The target is a two-component system response regulator from Actinomycetes, or possibly a single domain of it. The site is a mostly helical surface with adjoining loops, where hydrophobic side chains lie among glutamates and arginines.

Target sequence: MLSPAVATRLMGQVRAPAREELSQREIEVLTLVARGGTNEDAAAKLFISEATVKTHLLHAYAKRGVNDRAAAVALALRRGLIELD

The binder is a nanobody of 118 residues, with binding loops CDR1, CDR2 and CDR3.

Starting sequence: EVQLVESGGGLVQPGGSLRLSCTASGMTNGYKIMGWYRQAPGNQRELAATIRVLNRTTYADSVKGRFTISRDKNTVYLQMNSLKPEDTAVYYCHLRIKLFDYPKENYWGQGTQVTVSS

The two are predicted to dock like this:
């Protein structure tokens, strides 16, 4: 389950400790979902469970101070940390 | 401290094969692109092959179909088949790390000589 409403307000209040960089697996999951994949699609492609995909997404959200998939994808694309092609 | 250690170069006859290896240590998180560049005497260093997230690969036209780049964890390989005298060069392992808030980082190996000669 995702709780985007709670994390959205906290994102606006977080001040700049150095952010942990995305791991390789987090980048892979974000890339697959940015290309339009579901969690199921990403799980199948990476040979992991959907629960593991959700965990990677939640860790990526926390690392980037966002609370939903669209925000995480947009931010990673803007910074060159994932690519659509 | 990031370090890149190459191996696998050598002398081979035309039509032969070599496999280069490069192991990276000390890497941080971030978006990683690994690859091989080559430099023949008197020429600029040029791209031969790259591998990135989800094993996306890019090859120079001059090596396409003959070279295959692959990766296992922190080691990148370049399988070079059907070698030609024109492939003679020093081959350098390259690592580029894109970071969220900081400049990109680029690291180079020391180079390994590949010589294709009769």
């Amino acid at each position: 389950m995702l709780s985007p409403a709670v994390a959205t307000r906290l994102m606006g209040q977080v001040r700049a400790p150095a952010r942990e960089e995305l791991s390789q697996r987090e980048i892979e999951v974000l890339t697959l979902v940015a290309r339009g994949g579901t969690n199921e699609d990403a799980a199948a492609k990476l040979f992991i469970s959907e629960a593991t995909v959700k965990t990677h997404l939640l860790h990526a959200y926390a690392k980037r101070g966002v609370n939903d998939r669209a925000a995480a994808v947009a931010l990673a694309l803007r910074r060159g940390l994932i690519e659509l092609d | 401290e990031v370090q890149l250690v190459e191996s696998g170069g050598g002398l081979v006859q035309p039509g032969g094969s070599l496999r280069l290896s490069c192991t990276a240590s000390g890497m941080t998180n971030g978006y990683k692109i690994m690859g091989w560049y080559r430099q023949a005497p008197g020429n600029q260093r040029e791209l031969a092959a790259t591998i990135r997230v989800l094993n996306r690969t890019t090859y120079a036209d001059s090596v396409k179909g003959r070279f295959t780049i692959s990766r296992d964890k922190n080691t990148v390989y370049l399988q070079m088949n059907s070698l030609k005298p024109e492939d003679t060069a020093v081959y350098y392992c390259h690592l580029r790390i894109k970071l969220f808030d900081y400049p990109k980082e680029n690291y180079w190996g020391q180079g390994t000589q590949v010589t294709v000669s009769s």

Every structure and change in binding here is a computational prediction, not an observation. Each mutant is made from, and compared with, the best design so far, called the incumbent. Numbering runs sequentially along each chain and follows no antibody scheme.

## Lys32Gln + Leu54Ile

Is Lys32Gln + Leu54Ile worth making? The binder's Lys32, in CDR1, has no lasting partner, while Leu54, in CDR2, rests against target Glu28, Thr31 and Leu32.

Probably not: binding is predicted to fall, and the starting design stays. The mutant has no reliably modelled position on the target, so contacts cannot tell us which mutation is responsible.

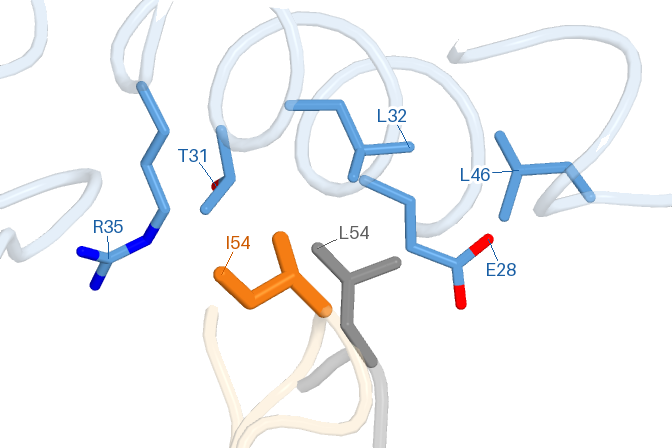
Leu54Ile is shown with the old side chain gray, the new one orange, and target residues, including Glu28, Thr31 and Leu32, blue. These views use one predicted model apiece and draw its polar contacts as dashes; a bond that most other predictions lack is treated as absent in the text.

## Val53Leu + Phe100Leu

Should we prioritize Val53Leu + Phe100Leu? Val53, in CDR2, touches target Ile27 and Glu28. Phe100, in CDR3, nestles among target Arg64, Leu75, Arg79 and Leu81.

No, predicted binding drops. No dependable complex emerges. Leucine may fill the space at 100 less well than a ring, but we cannot separate the mutations.

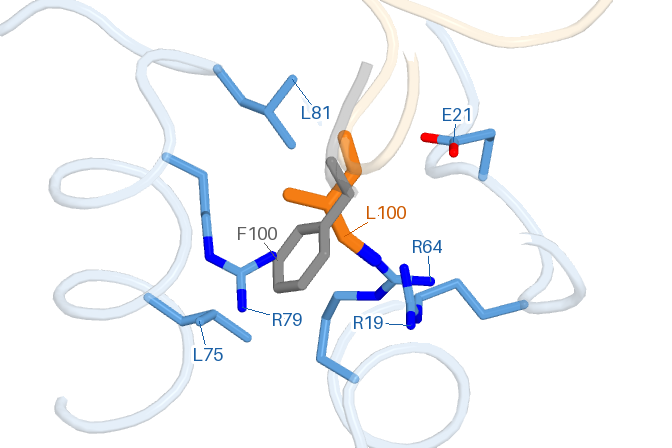
Phe100Leu is shown among target Arg64, Leu75, Arg79 and Leu81.

## Asn29Ala + Tyr31Ile

In CDR1, Asn29 hydrogen-bonds to the backbone of target Glu21, while Tyr31 meets target Ile27 and Leu81 and hydrogen-bonds to Glu83. A colleague asks about Asn29Ala + Tyr31Ile: does it bind better or worse than the incumbent?

Worse, by prediction, and its placement is uncertain. Both side chains lose their hydrogen-bonding groups, though either change in shape could matter too.

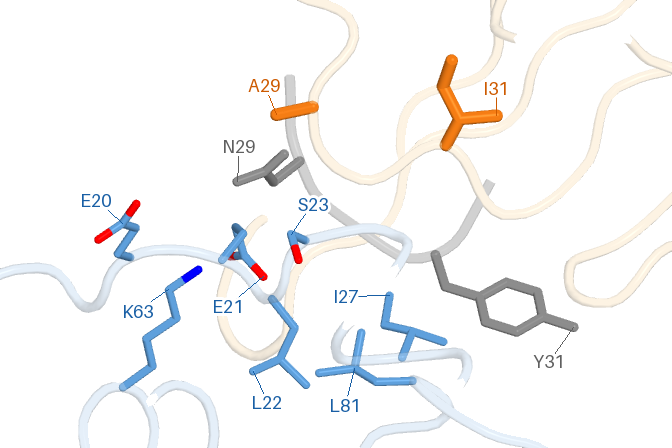
Asn29Ala + Tyr31Ile is laid onto the earlier pose, beside target Glu21, Leu22, Ile27 and Leu81.

## Lys32Gln + Leu99Tyr

Would Lys32Gln + Leu99Tyr repay the effort? The binder's Lys32 makes no regular contact, and Leu99, in CDR3, leans on target Glu21.

Probably, yes. A gain in binding is predicted, and this becomes the incumbent. Gln32 reaches target Gln24, and Tyr99 stays against Glu21. The binder shifts, adding a backbone hydrogen bond from its Gly30 to target Gln24 and bringing Phe100 against target Leu22 and Ala76. This closer seating may explain the gain, which belongs to the pair.

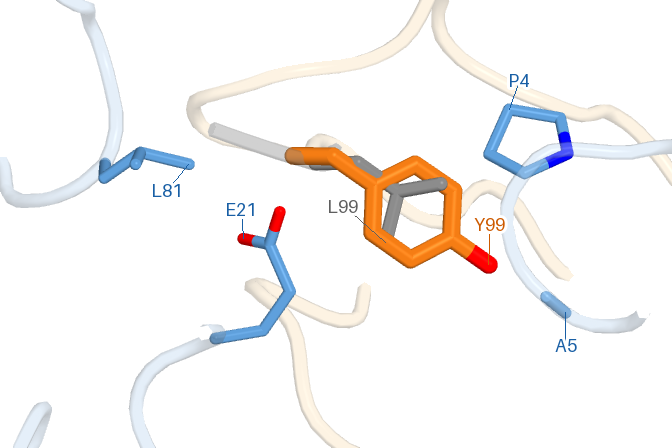
Leu99Tyr is shown near target Pro4 and Glu21, with the old binder laid onto the new pose.

## Val53Pro + Phe100Tyr

Does Val53Pro + Phe100Tyr deserve priority? Val53 touches target Ile27 and Glu28, while Phe100 fills the hollow formed by target Leu22, Arg64, Leu75, Ala76, Arg79 and Leu81.

Yes, predicted binding rises greatly, and both mutations carry forward. Pro53 keeps only Ile27, and Tyr100 keeps every neighbour except Ala76, so the contacts do not explain the gain. Proline may stiffen CDR2, and tyrosine's hydroxyl may suit a hollow edged with arginines.

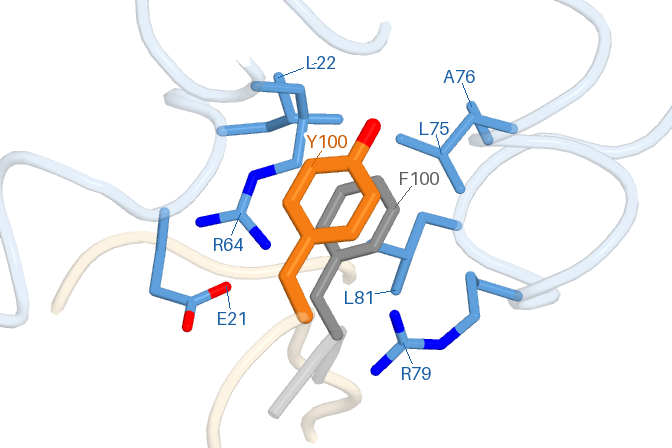
Phe100Tyr is shown among target Leu22, Arg64, Leu75, Arg79 and Leu81.

## Leu54Ile

Our colleague wonders about Leu54Ile alone, where leucine lies against target Glu28, Thr31 and Leu32. Is binding weaker or stronger?

It is predicted to be weaker, so leucine stays. Ile54 touches the same residues, and the binder's Tyr100 even regains target Ala76, so no lost partner accounts for it. Perhaps branching next to the backbone fits this helix face less comfortably.

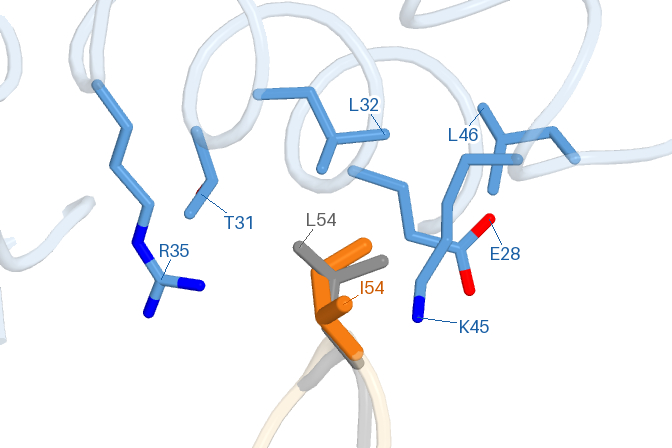
Leu54Ile is shown against target Glu28, Thr31 and Leu32.

## Leu54Glu + Tyr99Asp

Is Leu54Glu + Tyr99Asp worth a try? Leu54 covers the patch around target Glu28, and Tyr99 rests on target Glu21.

Probably not: binding is predicted to fall steeply, with no trustworthy arrangement of the complex. Each mutation puts an acid where the binder faces a glutamate, so repulsion is a plausible cause.

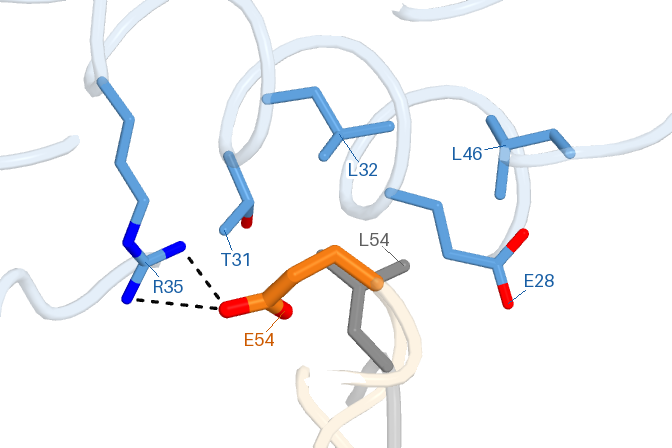
Leu54Glu is shown near target Glu28, Thr31, Leu32 and Arg35.

## Gln32Asp

Should Gln32Asp go near the front of the queue? The binder's glutamine lies against target Gln24.

No, this single mutation brings a large predicted loss, and the binder's position becomes uncertain. Aspartate is shorter and negatively charged, and probably suits neither the reach to Gln24 nor this glutamate-rich stretch of the target.

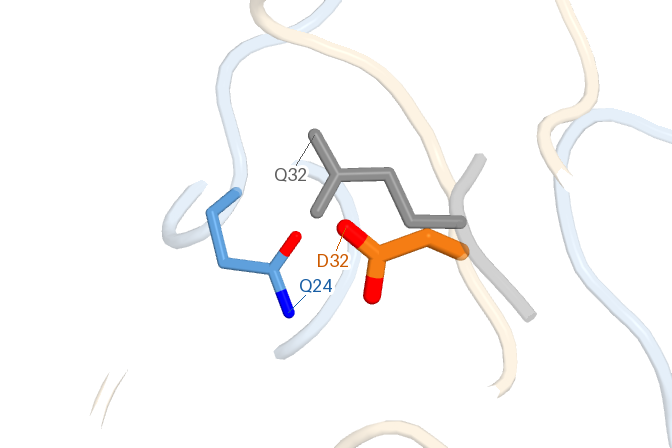
Gln32Asp is shown beside target Gln24.

## Asn29Gly

The binder's Asn29 hydrogen-bonds to the backbone of target Ala18 and Glu21 and lies along Glu21, Leu22 and Ser23. What do we tell a colleague who asks how Asn29Gly compares?

It is expected to bind far more poorly. Gly29 only grazes target Glu21, Leu22 and Gln24, and the hydrogen bonds are gone. The asparagine likely anchors CDR1, and glycine may also loosen the loop.

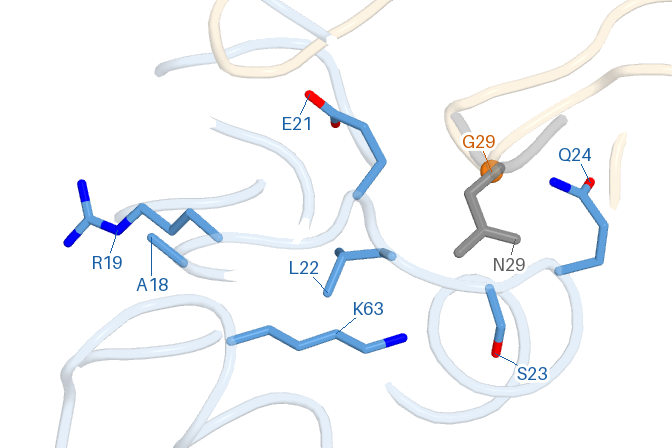
Asn29Gly is shown with target Ala18, Glu21, Leu22 and Ser23.

## Tyr100Thr

Is Tyr100Thr worthwhile? The binder's ring sits among target Leu22, Arg64, Leu75, Arg79 and Leu81, and its backbone hydrogen-bonds to Glu21 and Arg79.

Probably not, as computed binding declines. Thr100 keeps the backbone bonds and adds hydrogen bonds to target Glu21 and Arg64, but loses Leu22 and Leu75. The binder's Asp101 trades its salt bridge from target Arg64 to Arg79. New polar contacts apparently cannot replace the ring's hydrophobic packing.

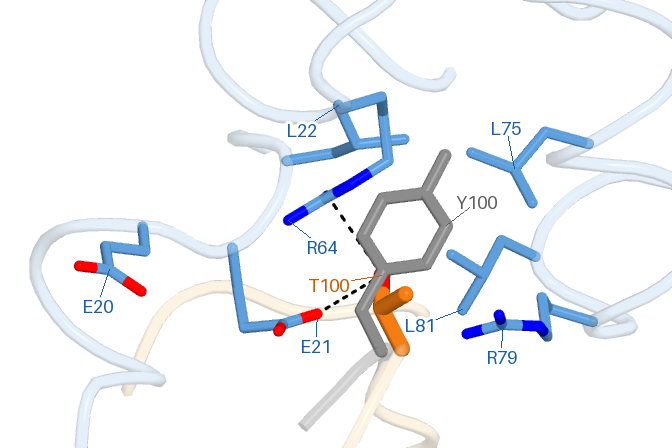
Tyr100Thr is shown among target Glu21, Leu22, Arg64 and Leu75.

## Tyr100Phe + Tyr102Arg

Would you prioritize Tyr100Phe + Tyr102Arg? Tyr100 occupies its hollow, and Tyr102, also in CDR3, touches target Pro17 and Glu21.

Better to pass, since predicted binding falls. Phe100 keeps the ring's neighbours and adds target Ala76, but Arg102 finds no stable partner, and the binder's Asn29 and Asp101 lose hydrogen bonds to target Glu21. That casts suspicion on Arg102 without clearing Phe100.

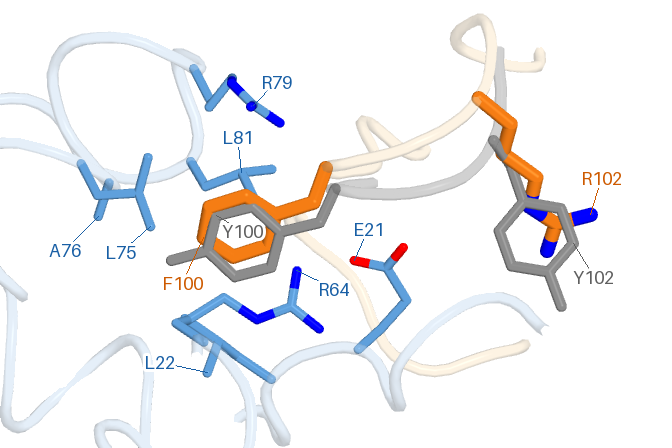
Tyr100Phe + Tyr102Arg is shown with target Glu21, Arg64, Leu75 and Arg79.

## Tyr31Leu

Our colleague next raises Tyr31Leu. The binder's tyrosine touches target Ile27 and Leu81 and hydrogen-bonds to Glu83. Does the mutant bind more poorly or more strongly?

More strongly, the prediction says, and it becomes the incumbent. Leu31 keeps both hydrophobic partners and gives up the hydrogen bond. Leucine probably fits this patch more neatly, and a hydrogen bond that competes with water may be worth little.

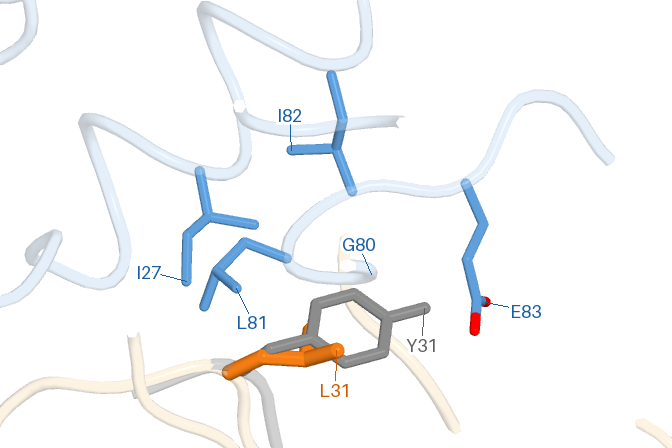
Tyr31Leu is shown beside target Ile27, Leu81 and Glu83.

## Arg52Ser + Pro53Thr

Is there value in making Arg52Ser + Pro53Thr? In CDR2, Arg52 forms a salt bridge with target Glu83, and Pro53 touches target Ile27.

Probably not: a large drop in binding is predicted, and no convincing complex is found. The pair removes both a charge partner and proline's rigidity, and either loss could be costly.

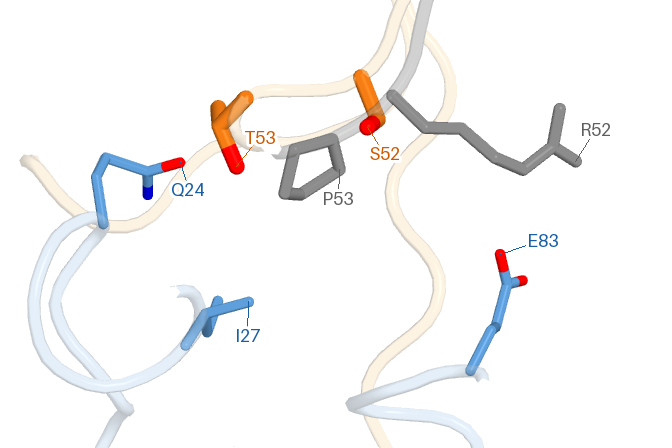
Arg52Ser + Pro53Thr is laid onto the earlier pose, near target Gln24, Ile27 and Glu83.

## Tyr100Gln + Tyr102Phe

Should Tyr100Gln + Tyr102Phe be high on our list? In the incumbent, Tyr100 fills its usual hollow, and Tyr102 lies against target Ser3, Pro4 and Pro17.

No, modelled binding falls sharply. Gln100 hydrogen-bonds to target Arg64 but loses Leu22, Leu75 and Ala76, while Phe102 merely brushes target Glu21. The binder shifts, and its Asp101 loses the salt bridge to Arg64. As with threonine, an underfilled hollow is a likely contributor, though Phe102 may share the blame.

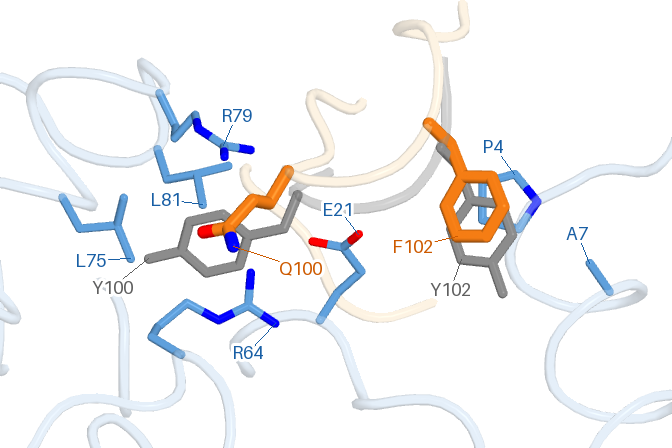
Tyr100Gln + Tyr102Phe is shown with target Pro4, Glu21, Arg64 and Leu75.

## Met27Ala + Leu31Phe

In CDR1, Met27 has no consistent target contact, while Leu31 meets target Ile27 and Leu81. How would you advise a colleague weighing Met27Ala + Leu31Phe against the incumbent?

Expect weaker binding. Phe31 keeps both partners and adds target Ile82 and Glu83, yet the binder's Asn29 and Arg56 lose hydrogen bonds to the target backbone. The bulkier ring may disturb the seating, although an indirect effect of Ala27 remains possible.

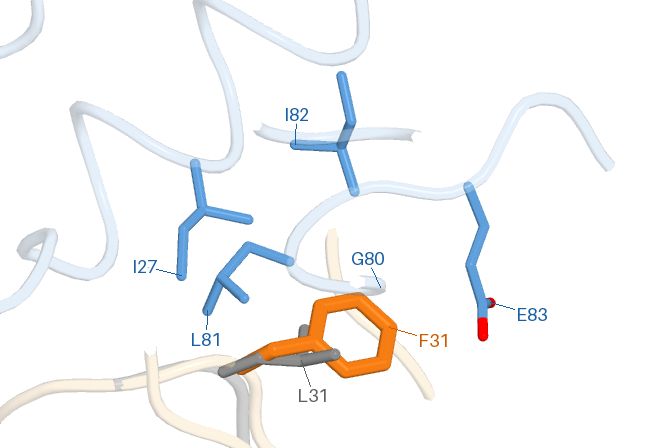
Leu31Phe is shown beside target Ile27, Leu81, Ile82 and Glu83.

## Leu31Tyr + Asp101Gly

Is Leu31Tyr + Asp101Gly worth pursuing? Leu31 sits on target Ile27 and Leu81. Asp101, in CDR3, forms a salt bridge with target Arg64 and a backbone hydrogen bond with Glu21, despite that residue's like charge.

Probably not: predicted binding is far weaker. Tyr31 recovers its hydrogen bond to target Glu83, which also pairs with the binder's Lys98, but Gly101 holds nothing. The binder moves, and Tyr100 loses target Leu22 and its backbone bond to Arg79. Besides undoing a favorable mutation, the pair probably deprives CDR3 of a brace.

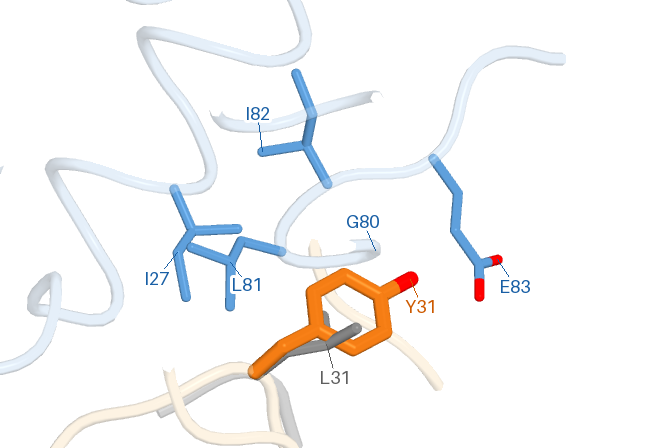
Leu31Tyr is shown beside target Ile27, Leu81 and Glu83.

## What the target wants

The best design carries Tyr31Leu + Lys32Gln + Val53Pro + Leu99Tyr + Phe100Tyr. It is predicted to bind far better than the start, with a confidently modelled interface.

Final sequence: EVQLVESGGGLVQPGGSLRLSCTASGMTNGLQIMGWYRQAPGNQRELAATIRPLNRTTYADSVKGRFTISRDKNTVYLQMNSLKPEDTAVYYCHLRIKYYDYPKENYWGQGTQVTVSS

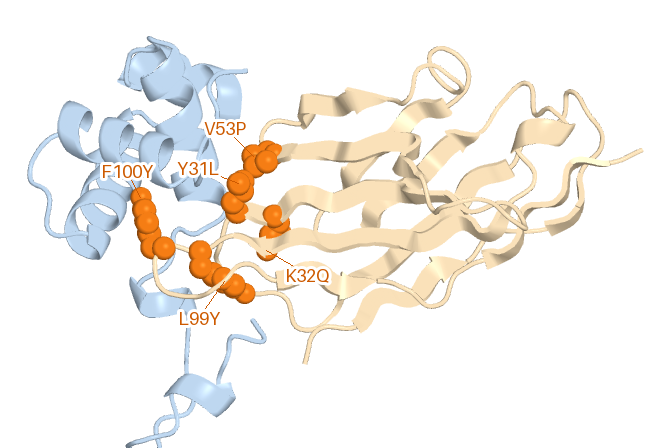
The whole final complex shows the target in pale blue and the binder in pale orange, with side chains that differ from the start as orange spheres.

In CDR3, the predictions favor an aromatic ring at 100, tyrosine in the best design, filling the target's hollow of leucines and arginines. Around it, Tyr99 rests on target Glu21, Asp101 pairs with target Arg64, and Tyr102 reaches the target's N-terminal end. In CDR1, they favor Asn29 for bonding to the target backbone, leucine over tyrosine at 31, and neutral glutamine over aspartate at 32. In CDR2, they favor leucine at 54, alongside Pro53 and the salt bridge from Arg52 to target Glu83. The evidence for binder positions 52, 53, 99, 101 and 102 comes only from paired mutations, so it is less secure.

The predictions discourage new acids facing the target's glutamates, glycine in place of anchoring side chains, and smaller polar residues at 100, even when these add hydrogen bonds.